Swapping side chains on a minibinder for a bacterial CYTH domain

The target, a bacterial CYTH domain-containing protein: MEIERKFLIRSLPEQLDSFPFHQIEQGYLCTEPVVRIRRQDEDYYLTYKSRGLMVREEYNLPLTREAWLHLRPKADGILITKKRYLIPLPPHHTIELDIFEGELAPLILAEVEFDTEEEAKAFVPPEWFGEDVTYSDRYHNSVLSRGISSLPERPLP

The starting binder, 65 residues long: MSRRADRRLRKRLRALEEVRDILKDQVELNPNDPRIRRTGRQFIKILEQLIEYVREELRRSRRRR

This is the structural model for those sequences.
């Protein structure tokens, strides 16, 4: 079970460079429900997520590098690349701050995971968080995996 | 046109079948890891359901042709 809220940000936190981060590349074999492959640094994962917005069933398994390389060209849509910073939020939460790269740049999303729905609903975001987009269609897996056309605004040729 | 949707479904079907086969191999190759075994079996069950759903969608499309 995964319970998370998702936000745009108003500003980057001070001393972002001081926090650890992961380099992530990921693609979707299916977007509803989610079947996702991910490279995180030198680790590789296969993920299932059920349909849902804030609350989803989740299964994670490691993949070998060979499996990642085999499956990578089979991803639907674009491969998403981002840096995910891990920022402590006392007393026991962690903010996952995703700075998207490539086609989705300069999108930045903050995610926070919770143990219960009650905790998630009661969460008061720090002042540098912006709009809560947990329930926004524009920031769903299926929309983001389609690339630049999924962003709220894009130039037309 | 609508045949573009069929091609996308066929691509998805092949990808789902391949990842299911990879998971079956990983579960077999890791008999002493209960997390891989347990989570892998659950994931395979879900993949089998998704594969059958996509096969049905393709069968439905074929009958209209």
């Amino acid at each position: 079970m995964e319970i998370e809220r998702k936000f745009l940000i108003r500003s980057l936190p001070e001393q972002l460079d001081s926090f650890p981060f992961h380099q992530i590349e990921q693609g979707y074999l299916c977007t509803e429900p989610v079947v996702r492959i991910r490279r995180q640094d030198e680790d590789y994962y296969l993920t299932y997520k059920s349909r849902g917005l804030m609350v989803r069933e989740e299964y994670n398994l490691p993949l070998t590098r060979e499996a990642w390389l085999h499956l990578r060209p089979k991803a639907d849509g674009i491969l998403i690349t981002k840096k995910r910073y891990l920022i402590p939020l006392p007393p026991h939460h962690t903010i996952e701050l995703d700075i998207f790269e490539g086609e989705l740049a300069p999108l930045i999303l903050a995610e926070v995971e919770f143990d219960t729905e009650e905790e998630a609903k009661a969460f008061v975001p720090p002042e540098w968080f912006g709009e809560d987009v947990t329930y926004s269609d524009r920031y769903h897996n299926s929309v983001l995996s389609r690339g630049i056309s999924s962003l709220p605004e894009r130039p037309l040729p | 046109m609508s045949r573009r949707a069929d091609r996308r479904l066929r691509k998805r079907l092949r990808a789902l079948e391949e990842v299911r086969d990879i998971l079956k191999d990983q579960v077999e190759l890791n008999p002493n890891d209960p997390r891989i075994r347990r989570t892998g079996r659950q994931f395979i069950k879900i993949l089998e359901q998704l594969i059958e759903y996509v096969r049905e969608e393709l069968r439905r499309s074929r009958r209209r042709r």

The site on the target spans strand residues, including Val35, Leu46, Tyr48, Tyr59 and Leu61, a helix bearing His70, Leu71 and Lys74, and loop residues such as Pro33 and Asp76. The binder meets it with two helices. Every structure and outcome here comes from computer prediction, with nothing measured. Each round makes one or two swaps in the binder and compares the result with the working design, the best so far.

Round 1. What does Q26L do to binding? An improvement is predicted. On the binder's first helix, Gln26 only grazes the target around Pro62 and Leu63, whereas leucine rests against target Leu61. A nonpolar partner probably suits that greasy side chain better than an amide does. The swap is kept.

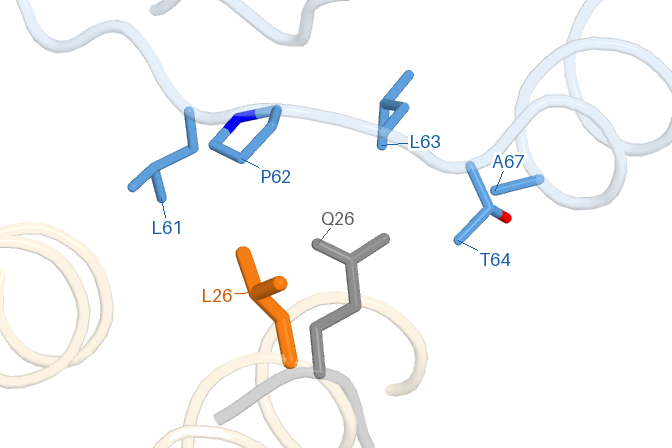
Q26L near target Leu61, Pro62 and Leu63, with the old side chain gray, the new one orange and target residues blue. Each close-up shows one of several predicted models, with close polar atoms joined by dashes; the discussion ignores those that don't recur across predictions.

Round 2. Could R35H weaken the interaction? Unlikely; it is predicted to strengthen it. Arg35, on the binder's second helix, has no lasting contact, but histidine hydrogen-bonds to the backbone of target Asn60. The shorter, stiffer side chain may hold a bonding group in place more easily. His35 joins the working design.

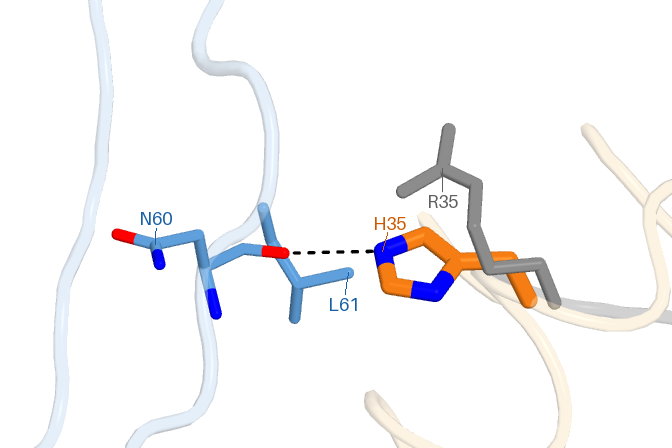
R35H beside target Asn60 and Leu61.

Round 3. Would the R8D variant bind less well than the working design? Yes, less well, by prediction. Arg8, early in the first helix, brushes target Asp76, and aspartate makes no regular contact. Replacing a positive charge with a negative one near that acid may bring repulsion. Arg8 stays.

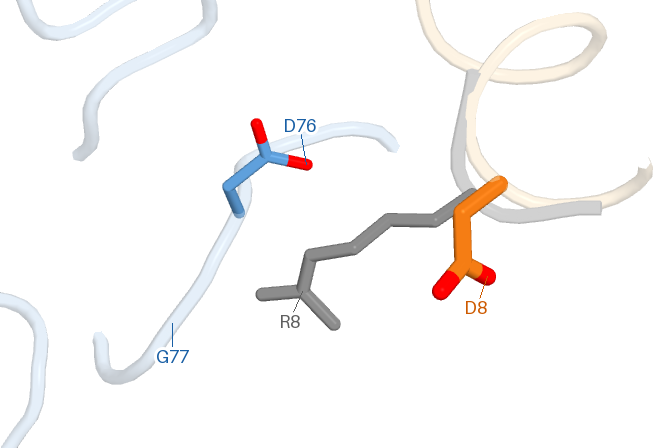
R8D with target Asp76 and Gly77.

Round 4. The verdict on Q42R? Computed to be neutral. Gln42, on the second helix, both hydrogen-bonds to target Tyr59 and lies against it. Arginine keeps only the packing, which suggests the hydrogen bond is dispensable. The working design is unchanged.

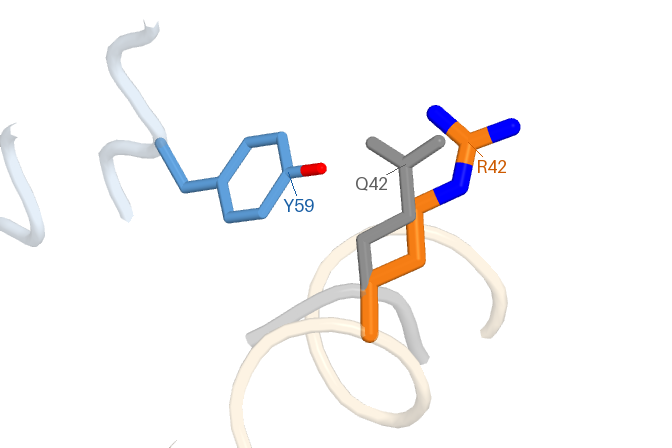
Q42R next to target Tyr59.

Round 5. In which direction does L26N push predicted binding? Downward. Asparagine gives up the contact with target Leu61 and hydrogen-bonds to the backbone of Pro62, while binder Leu23 moves from target Leu46 to Leu61. As in round 1, nonpolar packing seems worth more here than an amide. Leu26 remains.

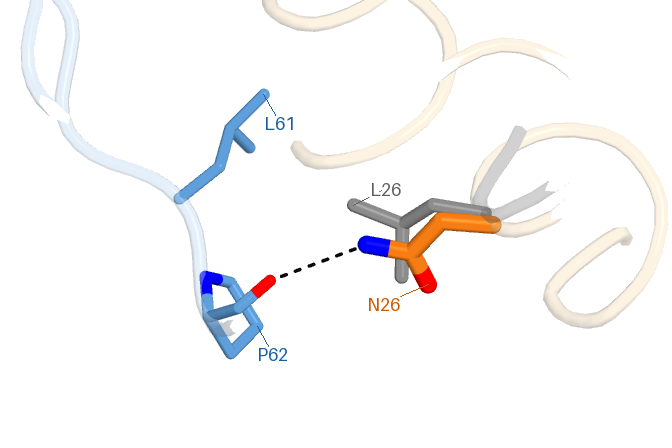
L26N with target Leu61 and Pro62.

Round 6. Would L26Q with F43Y strengthen the grip? No, the modelled grip is far weaker. Gln26 also trades target Leu61 for the Pro62 backbone. On the second helix, Phe43 nestles among target Val35, Leu46, Thr47, Tyr48 and Leu61; tyrosine loses Val35 and Leu61, meets Tyr59 and hydrogen-bonds to the Thr47 and Tyr48 backbone. A hydroxyl may fit this largely nonpolar patch poorly, but undoing round 1 probably costs something too. Both are dropped.

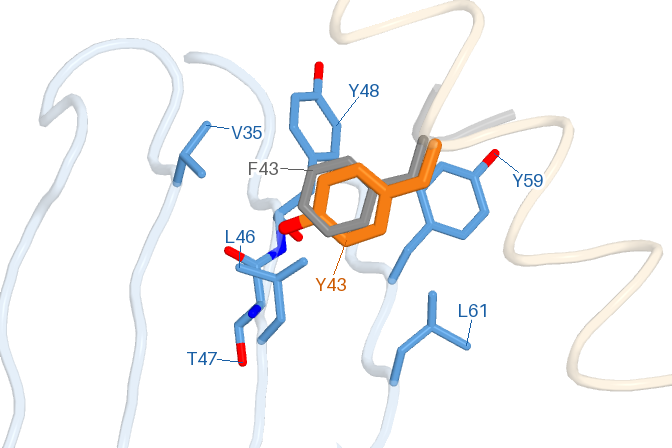
F43Y among target Val35, Leu46, Thr47, Tyr48, Tyr59 and Leu61.

Round 7. What is the outcome of L50R? A large reduction in predicted binding. Leu50, further along the second helix, sits against target Pro33, while arginine merely skims Cys30, Glu32 and Pro33. Binder Lys11 also loses target Lys74. A long, charged side chain is probably a poor cover for the proline ring, and leucine is retained.

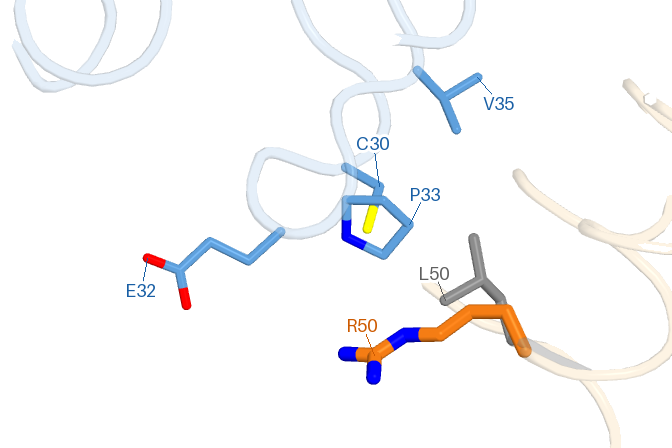
L50R near target Cys30, Glu32 and Pro33.

Round 8. Could V19S with P34R weaken the interaction? Unlikely; it is expected to stay similar. Val19, on the first helix, contacts target Leu46 and Leu71, which serine hardly reaches. Binder position 34 makes no sustained contact either way. New contacts, from binder Ala15 to target Leu29 and binder Leu23 to target Leu61, may compensate. Neither swap is kept.

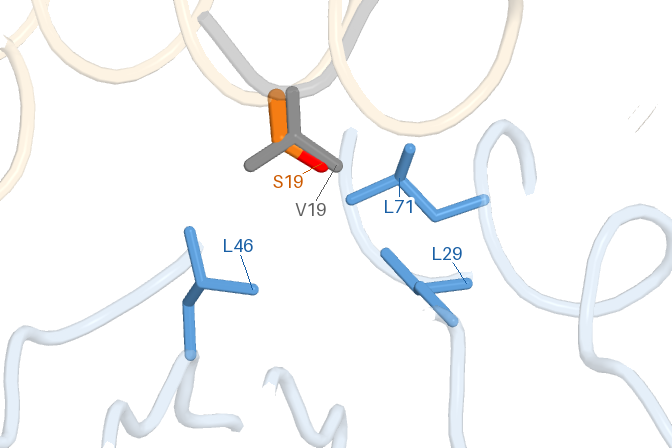
V19S facing target Leu29, Leu46 and Leu71.

Round 9. Would a variant with F43L and L47Y bind less well? Yes, far less well in the prediction, which yields no reliable placement of the binder. The pair removes the well-surrounded Phe43 ring and adds bulk at binder Leu47, which only grazes target Val35. Either could spoil the fit, and there are no trustworthy new contacts to say which. Both are discarded.

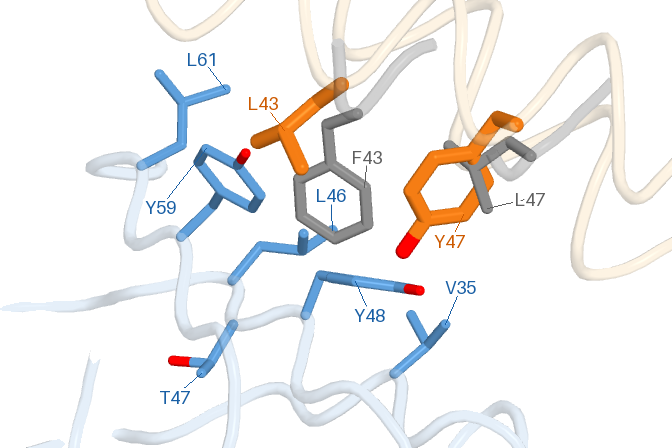
F43L and L47Y with target Val35, Leu46, Tyr48, Tyr59 and Leu61.

Round 10. The verdict on K11Q with I36F? Predicted to be detrimental. On the first helix, glutamine loses the contact Lys11 makes with target Lys74. On the second, phenylalanine presses against target Leu61 and Pro62, which Ile36 scarcely reaches, yet binder Leu26 loses Leu61. The ring may crowd out a useful neighbor, though the two swaps cannot be judged separately. Neither is adopted.

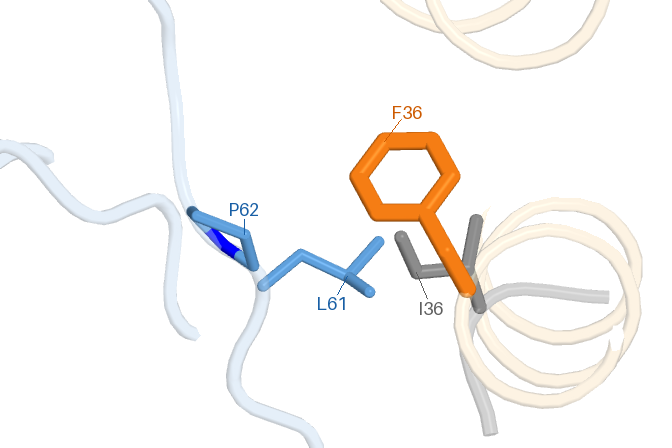
I36F beside target Leu61 and Pro62.

Round 11. Which way does K11Y push binding? Nowhere; the prediction stays put. Tyrosine lies against target Lys74 as lysine does, suggesting that this contact uses carbon surface and needs no charge. New contacts from binder Arg8 and Arg12 bring no evident gain. Lys11 stays.

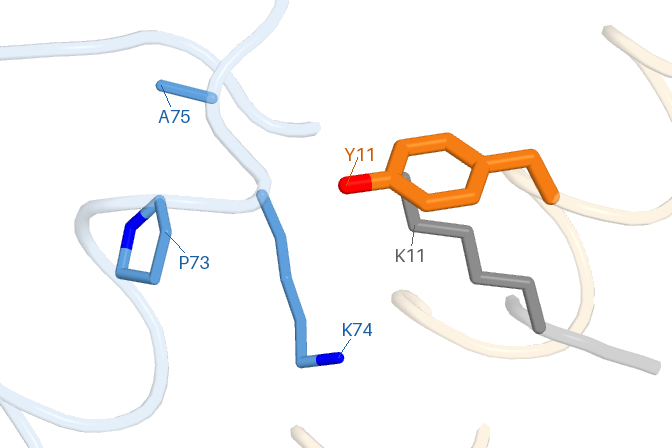
K11Y near target Pro73, Lys74 and Ala75.

Round 12. Would E18Q with L23I strengthen the grip? No, it is predicted to weaken it. Glu18, on the first helix, hydrogen-bonds to target His70 and forms a salt bridge with Lys74. Uncharged glutamine loses both bonds and simply leans on Leu71 and Lys74. Binder Ile23 keeps leucine's contact with target Leu46 and adds Leu61, so the lost acid is the likelier cause, though it is not tested alone. Both are set aside.

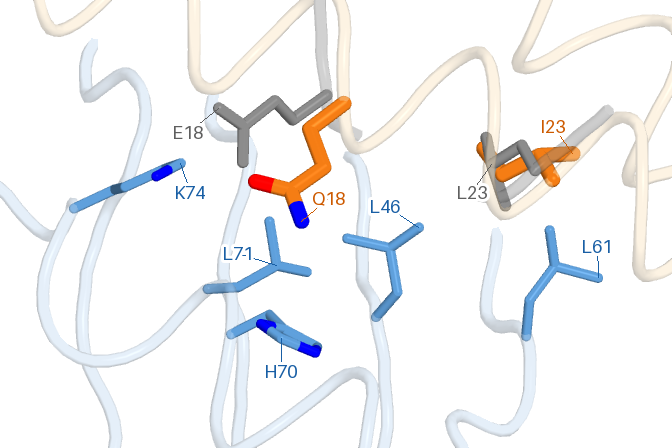
E18Q and L23I with target Leu46, Leu61, His70, Leu71 and Lys74.

Round 13. What comes of R12Y with L50S? A large drop in computed binding. On the first helix, Arg12 has a salt bridge to target Asp76, while tyrosine lies by Glu32 and Pro33. Ser50 leaves target Pro33 and hydrogen-bonds to Tyr48. The binder shifts, losing its hydrogen bond to target His70 as well. Removing two separate anchors may be what lets it slide. Neither swap survives.

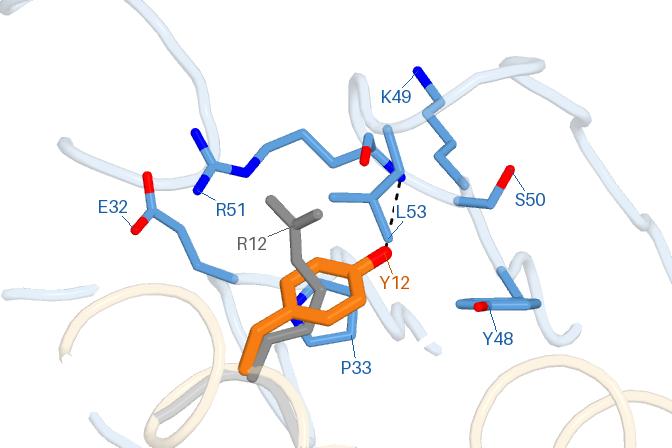
R12Y near target Glu32 and Pro33, with the old binder laid onto the new pose.

Round 14. Could L16F weaken the interaction? Unlikely; predicted binding is much the same. Leu16, on the first helix, lightly touches target Val35. Phenylalanine reaches Cys30, but binder Phe43 loses Val35, so gain and loss may cancel. Leu16 stays.

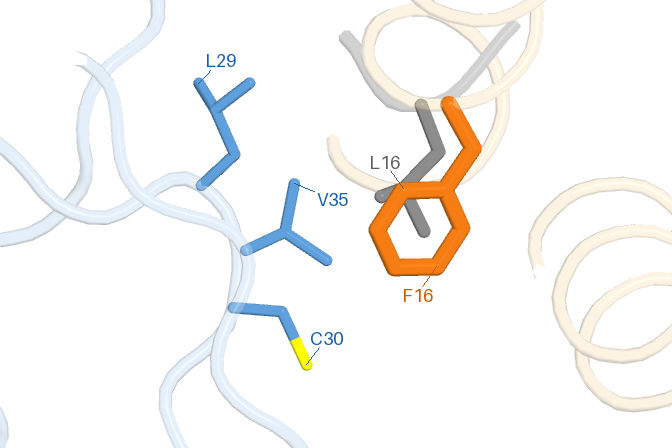
L16F near target Leu29, Cys30 and Val35.

Round 15. Would a variant with E18D and I46V bind less well? No, it is predicted to bind better. Asp18 keeps the hydrogen bond to target His70 and the salt bridge to Lys74. On the second helix, Val46 rests on target Tyr48 and Tyr59 as isoleucine does. Binder Leu16 gains target Val35, which Phe43 loses, and binder Leu50 gains target Cys30. Shorter side chains may let the helices settle better, but neither swap can claim the credit alone. Both enter the working design.

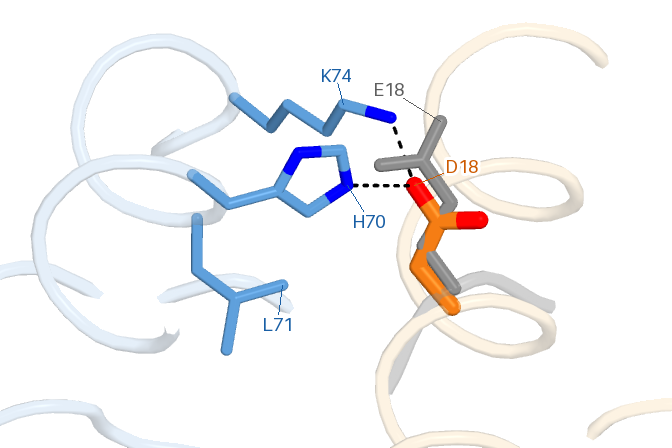
E18D with target His70, Leu71 and Lys74.

Round 16. The verdict on R14S? Neutral, as modelled. Arg14, on the first helix, has no consistent partner, while serine hydrogen-bonds to target Lys74. That bond may add little because water can serve the lysine equally well. The swap is not kept.

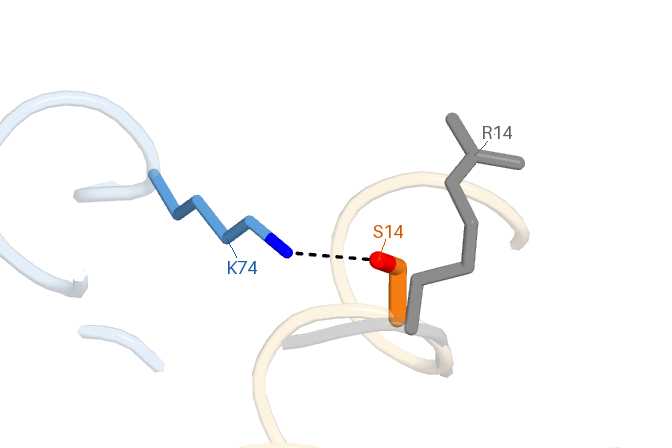
R14S beside target Lys74.

Round 17. In which direction do A15G and Q42R push binding? Neither, according to the prediction. On the first helix, glycine lacks the methyl group that Ala15 sets against target Lys74, and Arg42 again lies along target Tyr59. Binder Lys11 gains a hydrogen bond to the backbone of target Ala75, perhaps offsetting the loss. The working design stands.

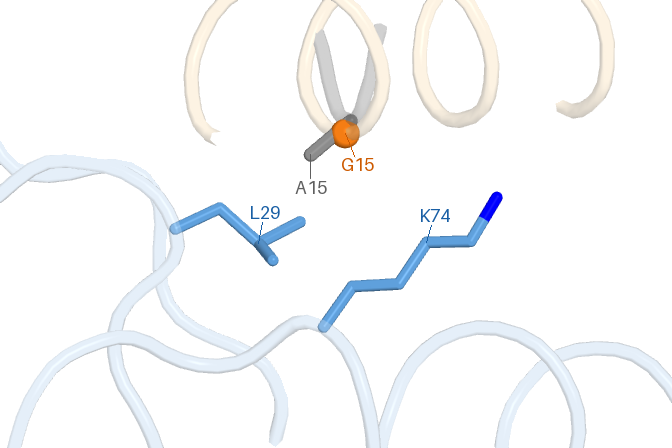
A15G near target Leu29 and Lys74.

Round 18. Would V46R strengthen the grip? No, predicted binding stays roughly where it was. Binder Val46 touches target Tyr48 and Tyr59; arginine keeps Tyr48 and exchanges Tyr59 for a salt bridge with Glu57. The trade appears even, and valine remains.

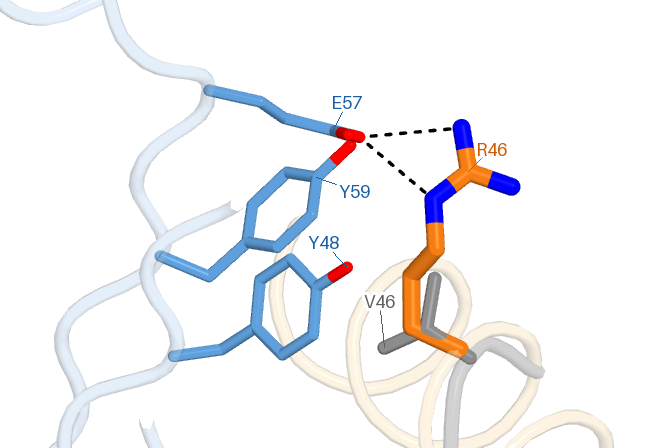
V46R with target Tyr48, Glu57 and Tyr59.

The best design overall comes from round 15 and carries E18D, Q26L, R35H and I46V. It is predicted to bind far better than the start, with a confidently modelled interface.

Its sequence: MSRRADRRLRKRLRALEDVRDILKDLVELNPNDPHIRRTGRQFIKVLEQLIEYVREELRRSRRRR

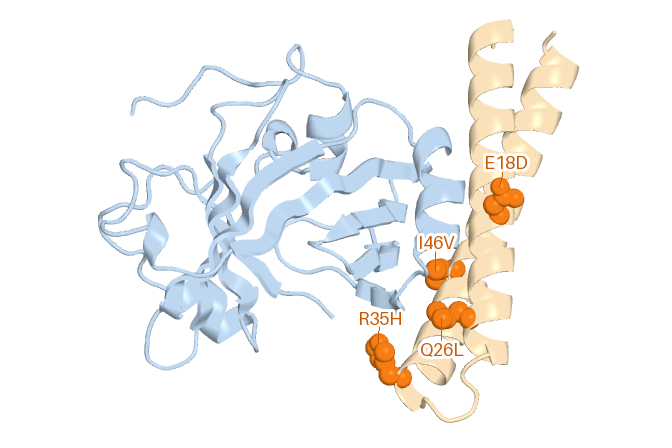
The whole final complex, with the target pale blue, the binder pale orange and side chains that differ from the start as orange spheres.

So what does this target want from a binder? The predictions favor nonpolar contact across its strands and neighboring loop: leucine at binder position 26 against target Leu61, phenylalanine at 43 among target Leu46, Tyr48 and Tyr59, and leucine at 50 over target Pro33. They also favor a few polar anchors: histidine at 35 for the target's Asn60 backbone, an acid at 18 for target His70 and Lys74, and arginine at 12 for target Asp76. The case for positions 12, 18 and 43 rests on paired swaps and is less certain, as is the individual benefit of Asp18 or Val46.

Binder positions 11, 14, 16, 42 and 46 each accept a different side chain with little predicted change. The predictions argue against an amide at 26, a polar or charged residue at 50 and an acid at 8, and they counsel caution with added bulk at 36 or 47. A new hydrogen bond or salt bridge is not enough in itself, especially when it replaces nonpolar packing.